# A nanobody against a UBC core domain

The target is a eukaryotic protein containing a UBC core domain, the fold of ubiquitin-conjugating enzymes. The site comprises part of its β-sheet, a neighboring helix and nearby loops.

Target sequence: MRHWTGTIIGPPNTVHDGRIYTLKIYCDENYPNKPPQVRFETRVAMNGVSDTGVVDLQRFPLLASWNREDTMEKVLVVLRREMASPANRKLPQPQEGTIY

Starting nanobody: EVQLVESGGGLVQPGGSLRLSCAASGFTLSNYFMAWFRQAPGKEREGVSGIIIITGYTYYADSVKGRFTISSDNAKNTVYLQMNSLRPEDTAVYYCARAPVYQGVVLYNGDTVYWGKGTLVTVSS

The predicted pose of the binder on its target:
């Protein structure tokens, strides 16, 4: 199966608190040797996520040098952690629950 | 053996209410993200509401916020969805789901999440 669904529970003490984000993750037979493609379905404003929801893994230091020990789960954990970073934690957000 | 059994669906007029139940067996709710999803004809399954049992943290999709309430009864090992002010667009098969929570995230595909059989909710005049 090459399609996965991810869910991120918005971290506490951020503007994301109380929000649920759904993501689509696509990988081919080269995973985990090559990184997955990751896209938010739920709208979010954060550094490293495009205006169509596409996640640019190069914008996240822990994911930028992808190696075969990295996982789709780690991608979600890193994204959630970055929501709480100073750059993102108070960043004005789209209407909760809207999708791309 | 793990089972999720949904009940409480049916035909209801717009503006009406229904309470869905998800009876869990074979595991204790406390270690899980428990959620309601729905699938309308011709659409992909979408998240409606969820609860992290151990923290009490709840989620609602914007389309149902203020009208639906998720809750649990640990003594009965059961999760509920109270649906008020129902609209025709709420018509769908509603599924209970269980997924493990790791560091505030959930990752799943059709093989890794445990789904109930679903219960049909029809909102129509």
């Amino acid at each position: 199966m090459r399609h996965w669904t991810g869910t991120i529970i918005g971290p506490p003490n951020t503007v994301h608190d109380g929000r649920i984000y759904t993501l689509k993750i696509y990988c081919d037979e080269n995973y985990p040797n090559k990184p997955p493609q990751v896209r938010f379905e739920t709208r979010v404003a954060m550094n490293g996520v495009s205006d169509t929801g596409v996640v640019d893994l190069q914008r996240f230091p822990l994911l930028a040098s992808w190696n075969r020990e990295d996982t789709m789960e780690k991608v979600l954990v890193v994204l959630r952690r970055e929501m709480a970073s100073p750059a993102n934690r108070k960043l004005p957000q789209p209407q909760e629950g809207t999708i791309y | 053996e793990v089972q999720l059994v949904e009940s409480g669906g049916g035909l209801v007029q717009p503006g009406g209410s229904l309470r869905l139940s998800c009876a869990a067996s074979g595991f204790t709710l406390s270690n899980y993200f428990m959620a309601w999803f729905r699938q309308a004809p011709g659409k992909e399954r979408e998240g409606v509401s969820g609860i992290i049992i151990i923290t009490g943290y709840t989620y609602y999709a914007d389309s149902v916020k203020g009208r639906f309430t998720i809750s649990s009864d640990n003594a009965k090992n059961t999760v509920y969805l109270q649906m008020n002010s129902l609209r025709p667009e709420d018509t769908a098969v509603y599924y209970c789901a269980r997924a493990p929570v790791y560091q505030g995230v959930v990752l799943y595909n059709g093989d890794t999440v445990y789904w109930g059989k679903g219960t049909l909710v029809t909102v129509s005049s």

Residues are numbered sequentially along each chain, without an antibody numbering scheme. All structures and binding changes here are computed predictions, not experimental observations. Each candidate is made from the running best, initially the starting nanobody, and compared with it.

## Gly104→Trp + Val106→Ile + Asn109→Val

These changes in the binder's CDR3 loop are predicted to destabilize the complex greatly. Originally, Gly104 and Val106 form backbone hydrogen bonds with target Ile9 and Thr7, pairing like a β-strand, while Asn109 rests against target Met1 and Trp4. The candidate has no reliable pose. Tryptophan may crowd the pairing, but its effect is not isolated.

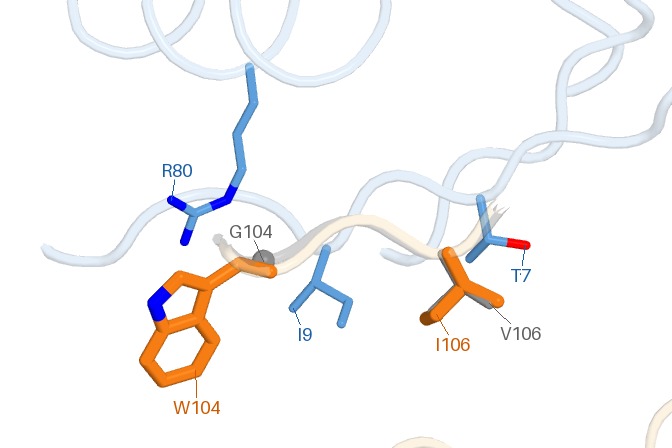
Val106→Ile and Gly104→Trp near target Thr7, Ile9 and Arg80, with old side chains gray, new ones orange and target residues blue. The close-ups each come from a single predicted structure, whose polar contacts are dashed; the text follows the consensus of the predictions, so the two can differ.

## Gln103→Val + Asp111→Tyr

This CDR3 pair is predicted to destabilize the complex. Gln103 lies against Val77 of the target helix, and Asp111 only grazes target Met1. Valine is shorter and branched, so it may reach the helix poorly, though the new placement is too uncertain to tell.

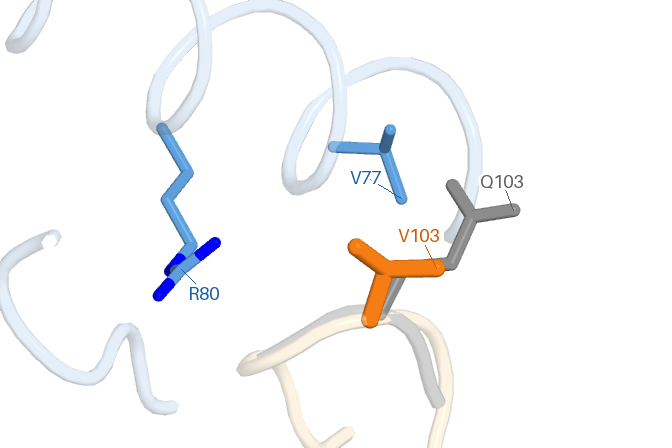
Gln103→Val beside target Val77 and Arg80.

## Gly104→Ala + Tyr108→His + Asn109→Tyr

A large predicted destabilization follows. Tyr108 continues the binder's strand pairing, bonding to the backbone of target Thr5 and packing against it. No dependable pose emerges. Even alanine restricts the backbone shapes open to glycine, which could matter opposite target Ile9, but the other changes may contribute.

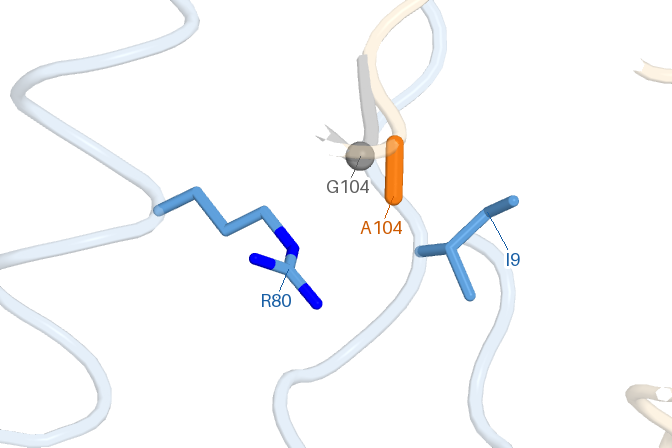
Gly104→Ala near target Ile9 and Arg80.

## Tyr102→Gly + Gly104→Asp + Val105→Asn

The model predicts a strongly destabilized complex. Tyr102 covers Glu73 and Val77 on the target helix, and Val105 sits between strand and helix, among target Ile8, Leu76, Val77 and Arg80. The new arrangement is unresolved, but polar asparagine seems ill suited to that largely hydrophobic recess.

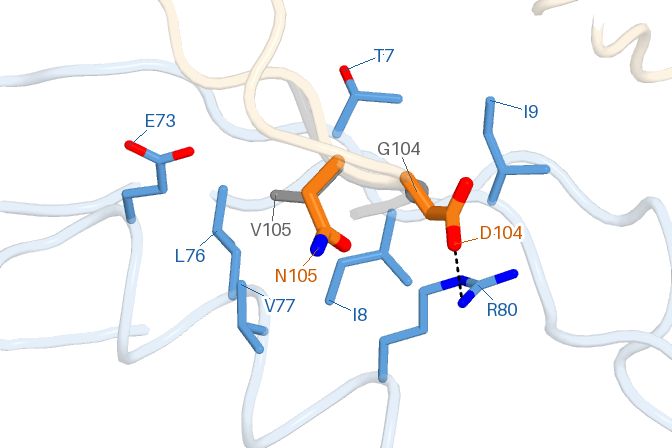
Val105→Asn and Gly104→Asp with target Thr7, Ile8, Ile9, Glu73, Leu76, Val77 and Arg80.

## Tyr59→Phe + Tyr102→Leu + Val106→Gln

Together, these changes are predicted to destabilize the complex severely. Tyr59, in the binder's CDR2, leans on target Ile20, and Val106 packs against target Thr7. Glutamine lacks the β-branching that favors strand conformations, a possible cost, although the model cannot place this candidate with confidence.

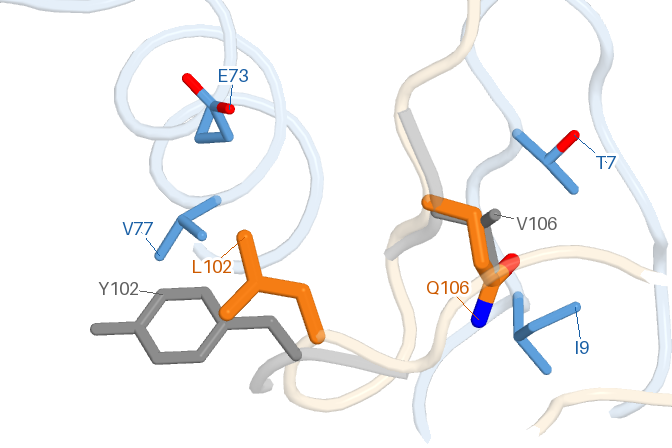
Val106→Gln and Tyr102→Leu near target Thr7, Ile9, Glu73 and Val77.

## Tyr57→Asp + Tyr108→Met + Asn109→Gly

Here the complex is predicted to lose stability. Tyr57, in CDR2, packs against target Ile9 and hydrogen-bonds to the backbone of target Gly18. Aspartate puts a charge where that ring was, and glycine removes the side chain beside target Trp4. Either could hurt, and no trustworthy pose distinguishes them.

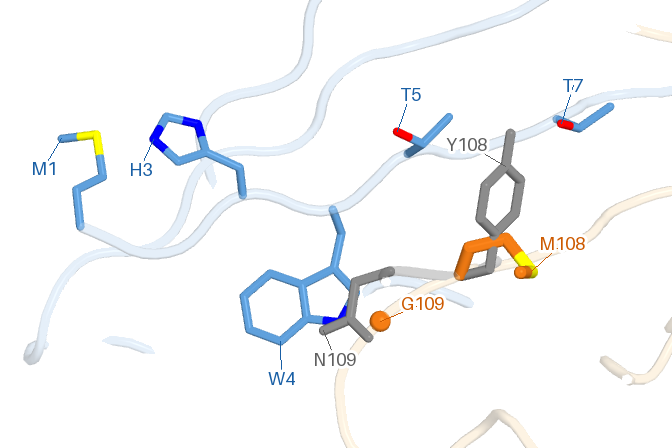
Tyr108→Met and Asn109→Gly near target Met1, His3, Trp4, Thr5 and Thr7.

## Tyr59→Phe + Val105→Leu + Tyr108→Trp

This candidate is predicted to destabilize the complex sharply. All three changes are chemically conservative, yet its pose is uncertain. Leucine reaches farther than valine and branches differently, so the recess beside target Ile8 and Leu76 may select for shape as well as hydrophobicity.

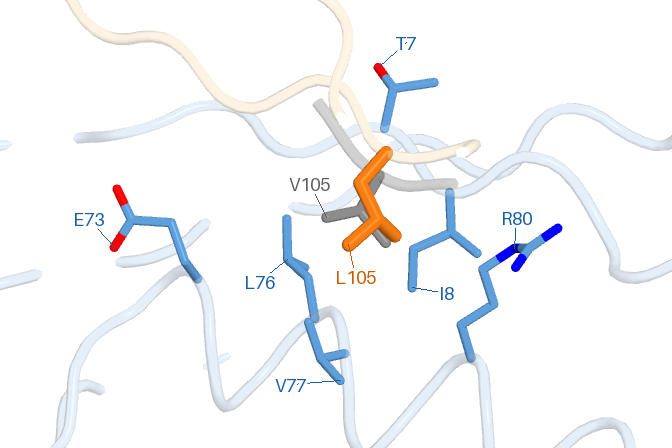
Val105→Leu among target Thr7, Ile8, Glu73, Leu76, Val77 and Arg80.

## Tyr59→Phe + Gly104→Val + Asp111→Ser

Destabilization is the predicted result. The candidate loses a hydroxyl from the ring facing target Ile20, loses a peripheral charge, and gains a side chain opposite target Ile9. Its pose is undetermined, but the outcome is consistent with a preference for glycine at binder position 104.

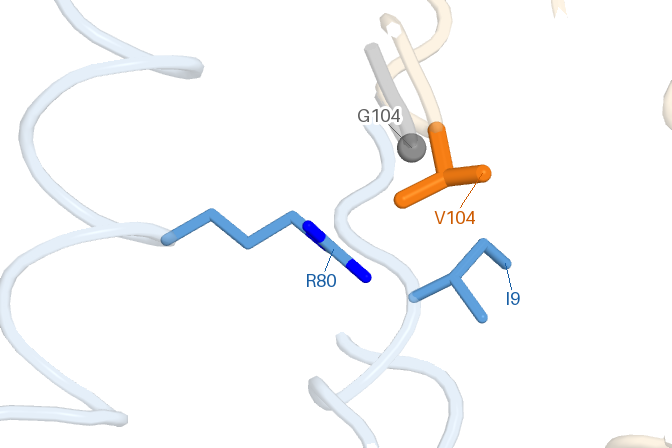
Gly104→Val near target Ile9 and Arg80.

## Gly104→Asp + Val106→Pro + Tyr108→Arg

The predicted loss of stability is large. All three binder positions normally pair with the target's backbone, at Ile9, Thr7 and Thr5 respectively. Proline has no amide hydrogen to donate and could interrupt this ladder, an inference from chemistry, since no convincing pose is found.

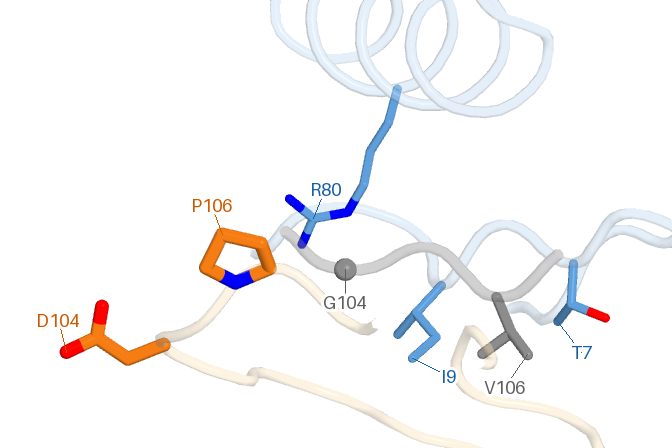
Gly104→Asp and Val106→Pro, laid onto the earlier design's pose, near target Thr7, Ile9 and Arg80.

## Gln103→Tyr + Val105→Arg + Thr112→Met

These CDR3 changes are expected to destabilize the complex greatly. Gln103 and Val105 originally share target Val77, while Thr112 touches target Trp4. The candidate cannot be placed reliably. Arginine would bring a long, positive side chain into a hydrophobic recess already bordered by target Arg80.

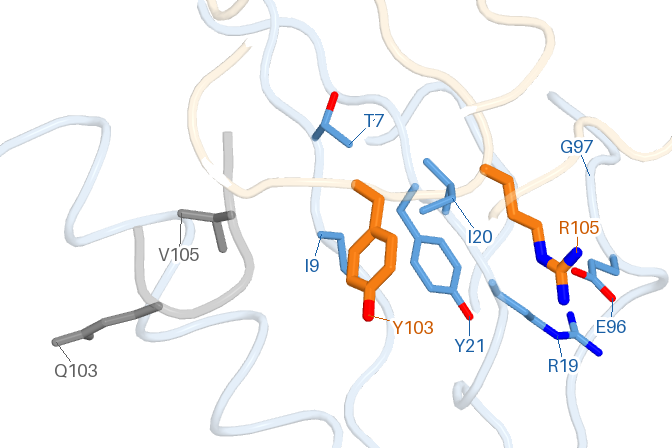
Val105→Arg and Gln103→Tyr, laid onto the earlier design's pose, with target Thr7, Ile9, Arg19, Ile20, Tyr21, Glu96 and Gly97.

## Tyr102→Arg + Val105→Ala + Val106→Leu

The complex is predicted to be less stable with this set. Arginine might have paired with target Glu73, but no credible pose supports that. Alanine probably underfills the space Val105 occupies, and leucine gives up β-branching opposite target Thr7.

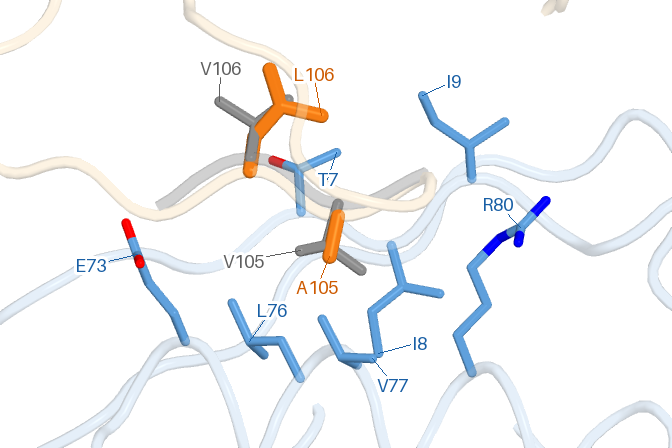
Val105→Ala and Val106→Leu with target Thr7, Ile8, Ile9, Glu73, Leu76, Val77 and Arg80.

## Tyr57→Asn + Tyr102→Trp + Asp111→Tyr

This combination is predicted to destabilize the complex. Asn57 touches target Ile20 but loses tyrosine's packing on target Ile9 and its bond to target Gly18. Trp102 only brushes target Glu73 and Val77, and Tyr111 makes no lasting contact. The loss of the ring over target Ile9 is a plausible contributor.

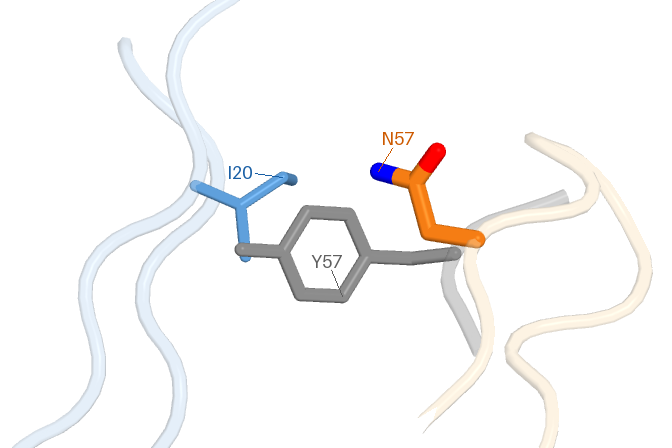
Tyr57→Asn beside target Ile20, with the old binder laid onto the new pose.

## Tyr57→Phe + Val106→Ile + Tyr108→Thr

These changes are predicted to stabilize the complex, and the candidate becomes the running best. Phe57 gives up the hydrogen bond to target Gly18 but packs against target Ile9, Gly18 and Ile20, suggesting that the ring matters more than the hydroxyl.

Ile106 keeps both the backbone bond and the packing with target Thr7. Thr108 keeps the backbone bond to target Thr5 but loses the packing there, and binder Thr112 loses contact with target Trp4. Both new CDR3 residues are β-branched and may favor the paired strand, though no change earns individual credit. Val106→Ile also appeared in the first candidate, whose loss therefore more likely came from its other changes.

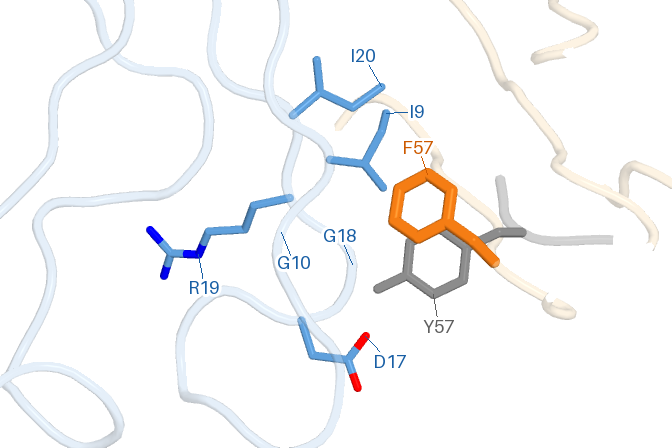
Tyr57→Phe with target Ile9, Gly10, Asp17, Gly18, Arg19 and Ile20.

## Ile52→Val + Tyr102→Asp + Val113→Ile

The prediction is a more stable complex, so all three changes are carried forward. In CDR2, the shorter Val52 now only skims target Ile9. Asp102 trades tyrosine's contact with target Val77 for one with target Glu73, bringing like charges together. Binder position 113 has no steady target contact before or after. These contacts do not explain the gain.

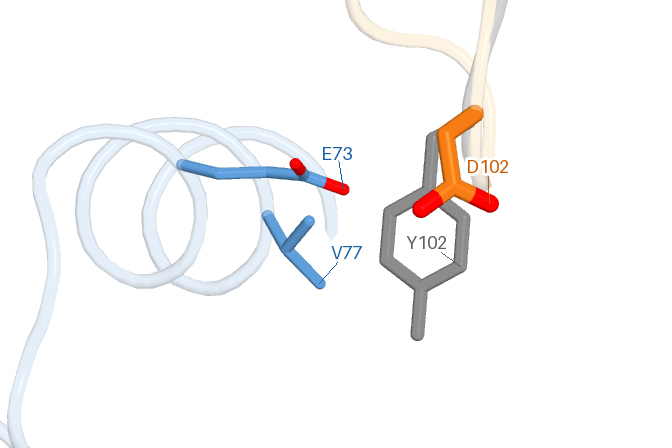
Tyr102→Asp beside target Glu73 and Val77.

## Phe57→Asp + Thr58→Ala

This CDR2 pair is predicted to destabilize the complex greatly. Asp57 loses the ring's packing against target Ile9, Gly18 and Ile20, while Ala58 loses threonine's faint contact with target Gly18. Position 57 is the likelier cause, as every small polar replacement there has accompanied a predicted loss.

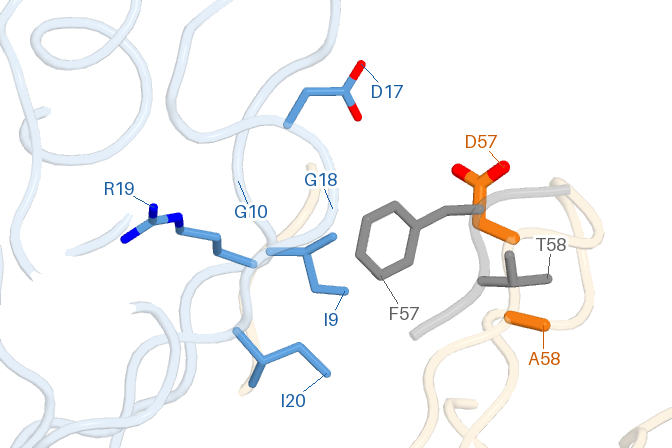
Phe57→Asp and Thr58→Ala near target Ile9, Gly10, Asp17, Gly18, Arg19 and Ile20.

## Thr58→Tyr + Gln103→Phe + Val105→Glu

A steep fall in stability is predicted. Rings replace the side chains near target Gly18 and Val77, and a charge replaces Val105. Glutamate could in principle pair with target Arg80, but burying it beside target Ile8 and Leu76 would probably be costly. No firm pose is available to check this.

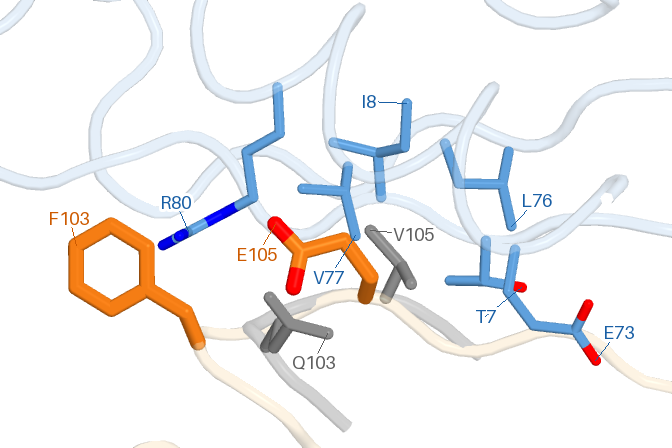
Val105→Glu and Gln103→Phe with target Thr7, Ile8, Glu73, Leu76, Val77 and Arg80.

## Gly104→Ser + Ile106→Gln + Leu107→Ile

These changes are predicted to leave the complex much less stable. Leu107 normally nestles among target Trp4, Met72, Glu73 and Leu76, where isoleucine's different branching may fit poorly. However, the pose is unreliable, and the changes at 104 and 106 could also disturb the binder's strand pairing.

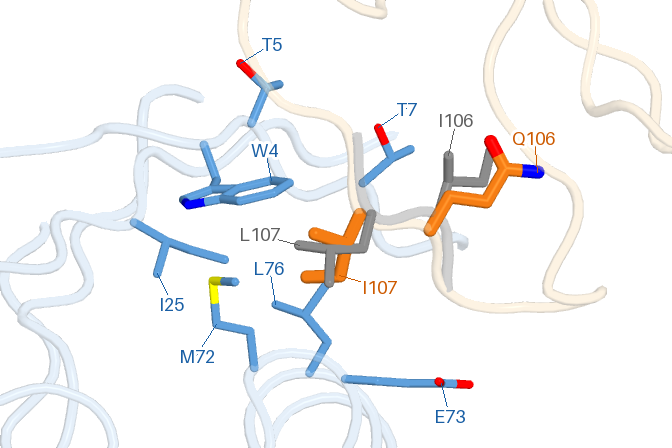
Leu107→Ile and Ile106→Gln with target Trp4, Thr5, Thr7, Ile25, Met72, Glu73 and Leu76.

## Ser30→Thr + Thr55→Leu

This pair is predicted to stabilize the complex and joins the running best. Position 30, in CDR1, has no steady contact with the target in either form. In CDR2, Leu55 lightly touches target Ile9, where threonine had no lasting contact. It may extend the hydrophobic cover there, but so faint a contact explains little.

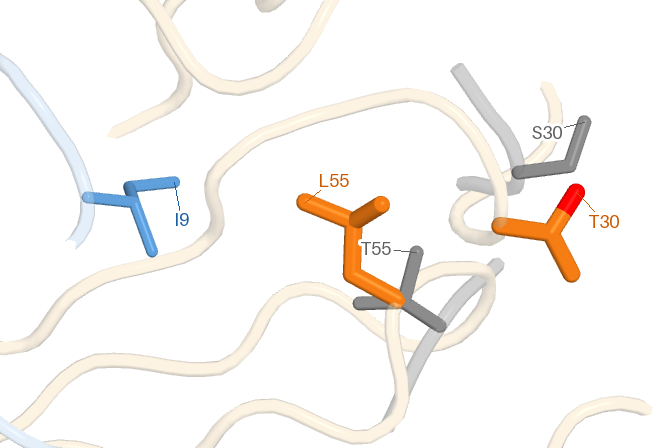
Ser30→Thr and Thr55→Leu with target Ile9.

## What the target wants from a binder

The best design overall carries Ser30→Thr + Ile52→Val + Thr55→Leu + Tyr57→Phe + Tyr102→Asp + Val106→Ile + Tyr108→Thr + Val113→Ile. It is predicted to form a much more stable complex than the starting nanobody, with moderate confidence in the interface.

Final nanobody: EVQLVESGGGLVQPGGSLRLSCAASGFTLTNYFMAWFRQAPGKEREGVSGIVIILGFTYYADSVKGRFTISSDNAKNTVYLQMNSLRPEDTAVYYCARAPVDQGVILTNGDTIYWGKGTLVTVSS

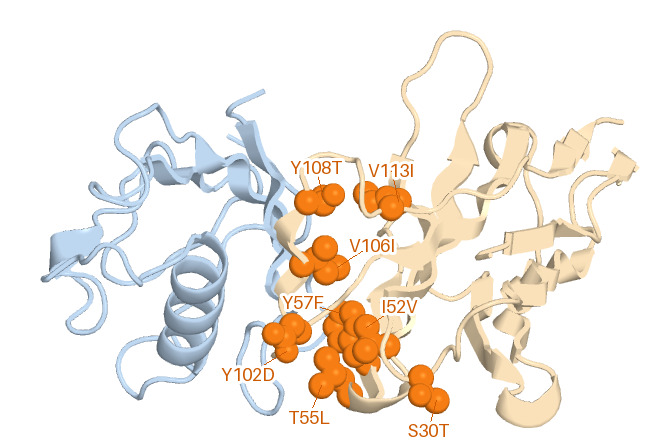
The final complex, with the target pale blue, the binder pale orange and side chains that differ from the start as orange spheres.

The predictions favor a CDR3 that extends the target's sheet, with binder positions 104, 106 and 108 bonding to the backbone of target Ile9, Thr7 and Thr5. Glycine is preferred at 104, while β-branched isoleucine and threonine suit 106 and 108. Between them, Val105 and Leu107 fill the hydrophobic space between the target's strand and helix. Alongside, binder Gln103 meets target Val77, and Asn109 meets target Trp4.

A second patch favors aromatic side chains. Binder Phe57 lies over target Ile9, Gly18, Arg19 and Ile20, with Phe33 and Tyr59 also against target Ile20. Framework Lys65 retains a salt bridge with target Glu96. Binder Asp62 and Asp102 sit near like charges, target Glu96 and Glu73, which appear tolerated but are not shown to help.

Because changes always came in groups, the cautions are inferences. The predictions disfavor any tested replacement of Gly104, a charged, polar or resized residue at 105, proline or glutamine at 106, and a small polar residue in place of the ring at 57.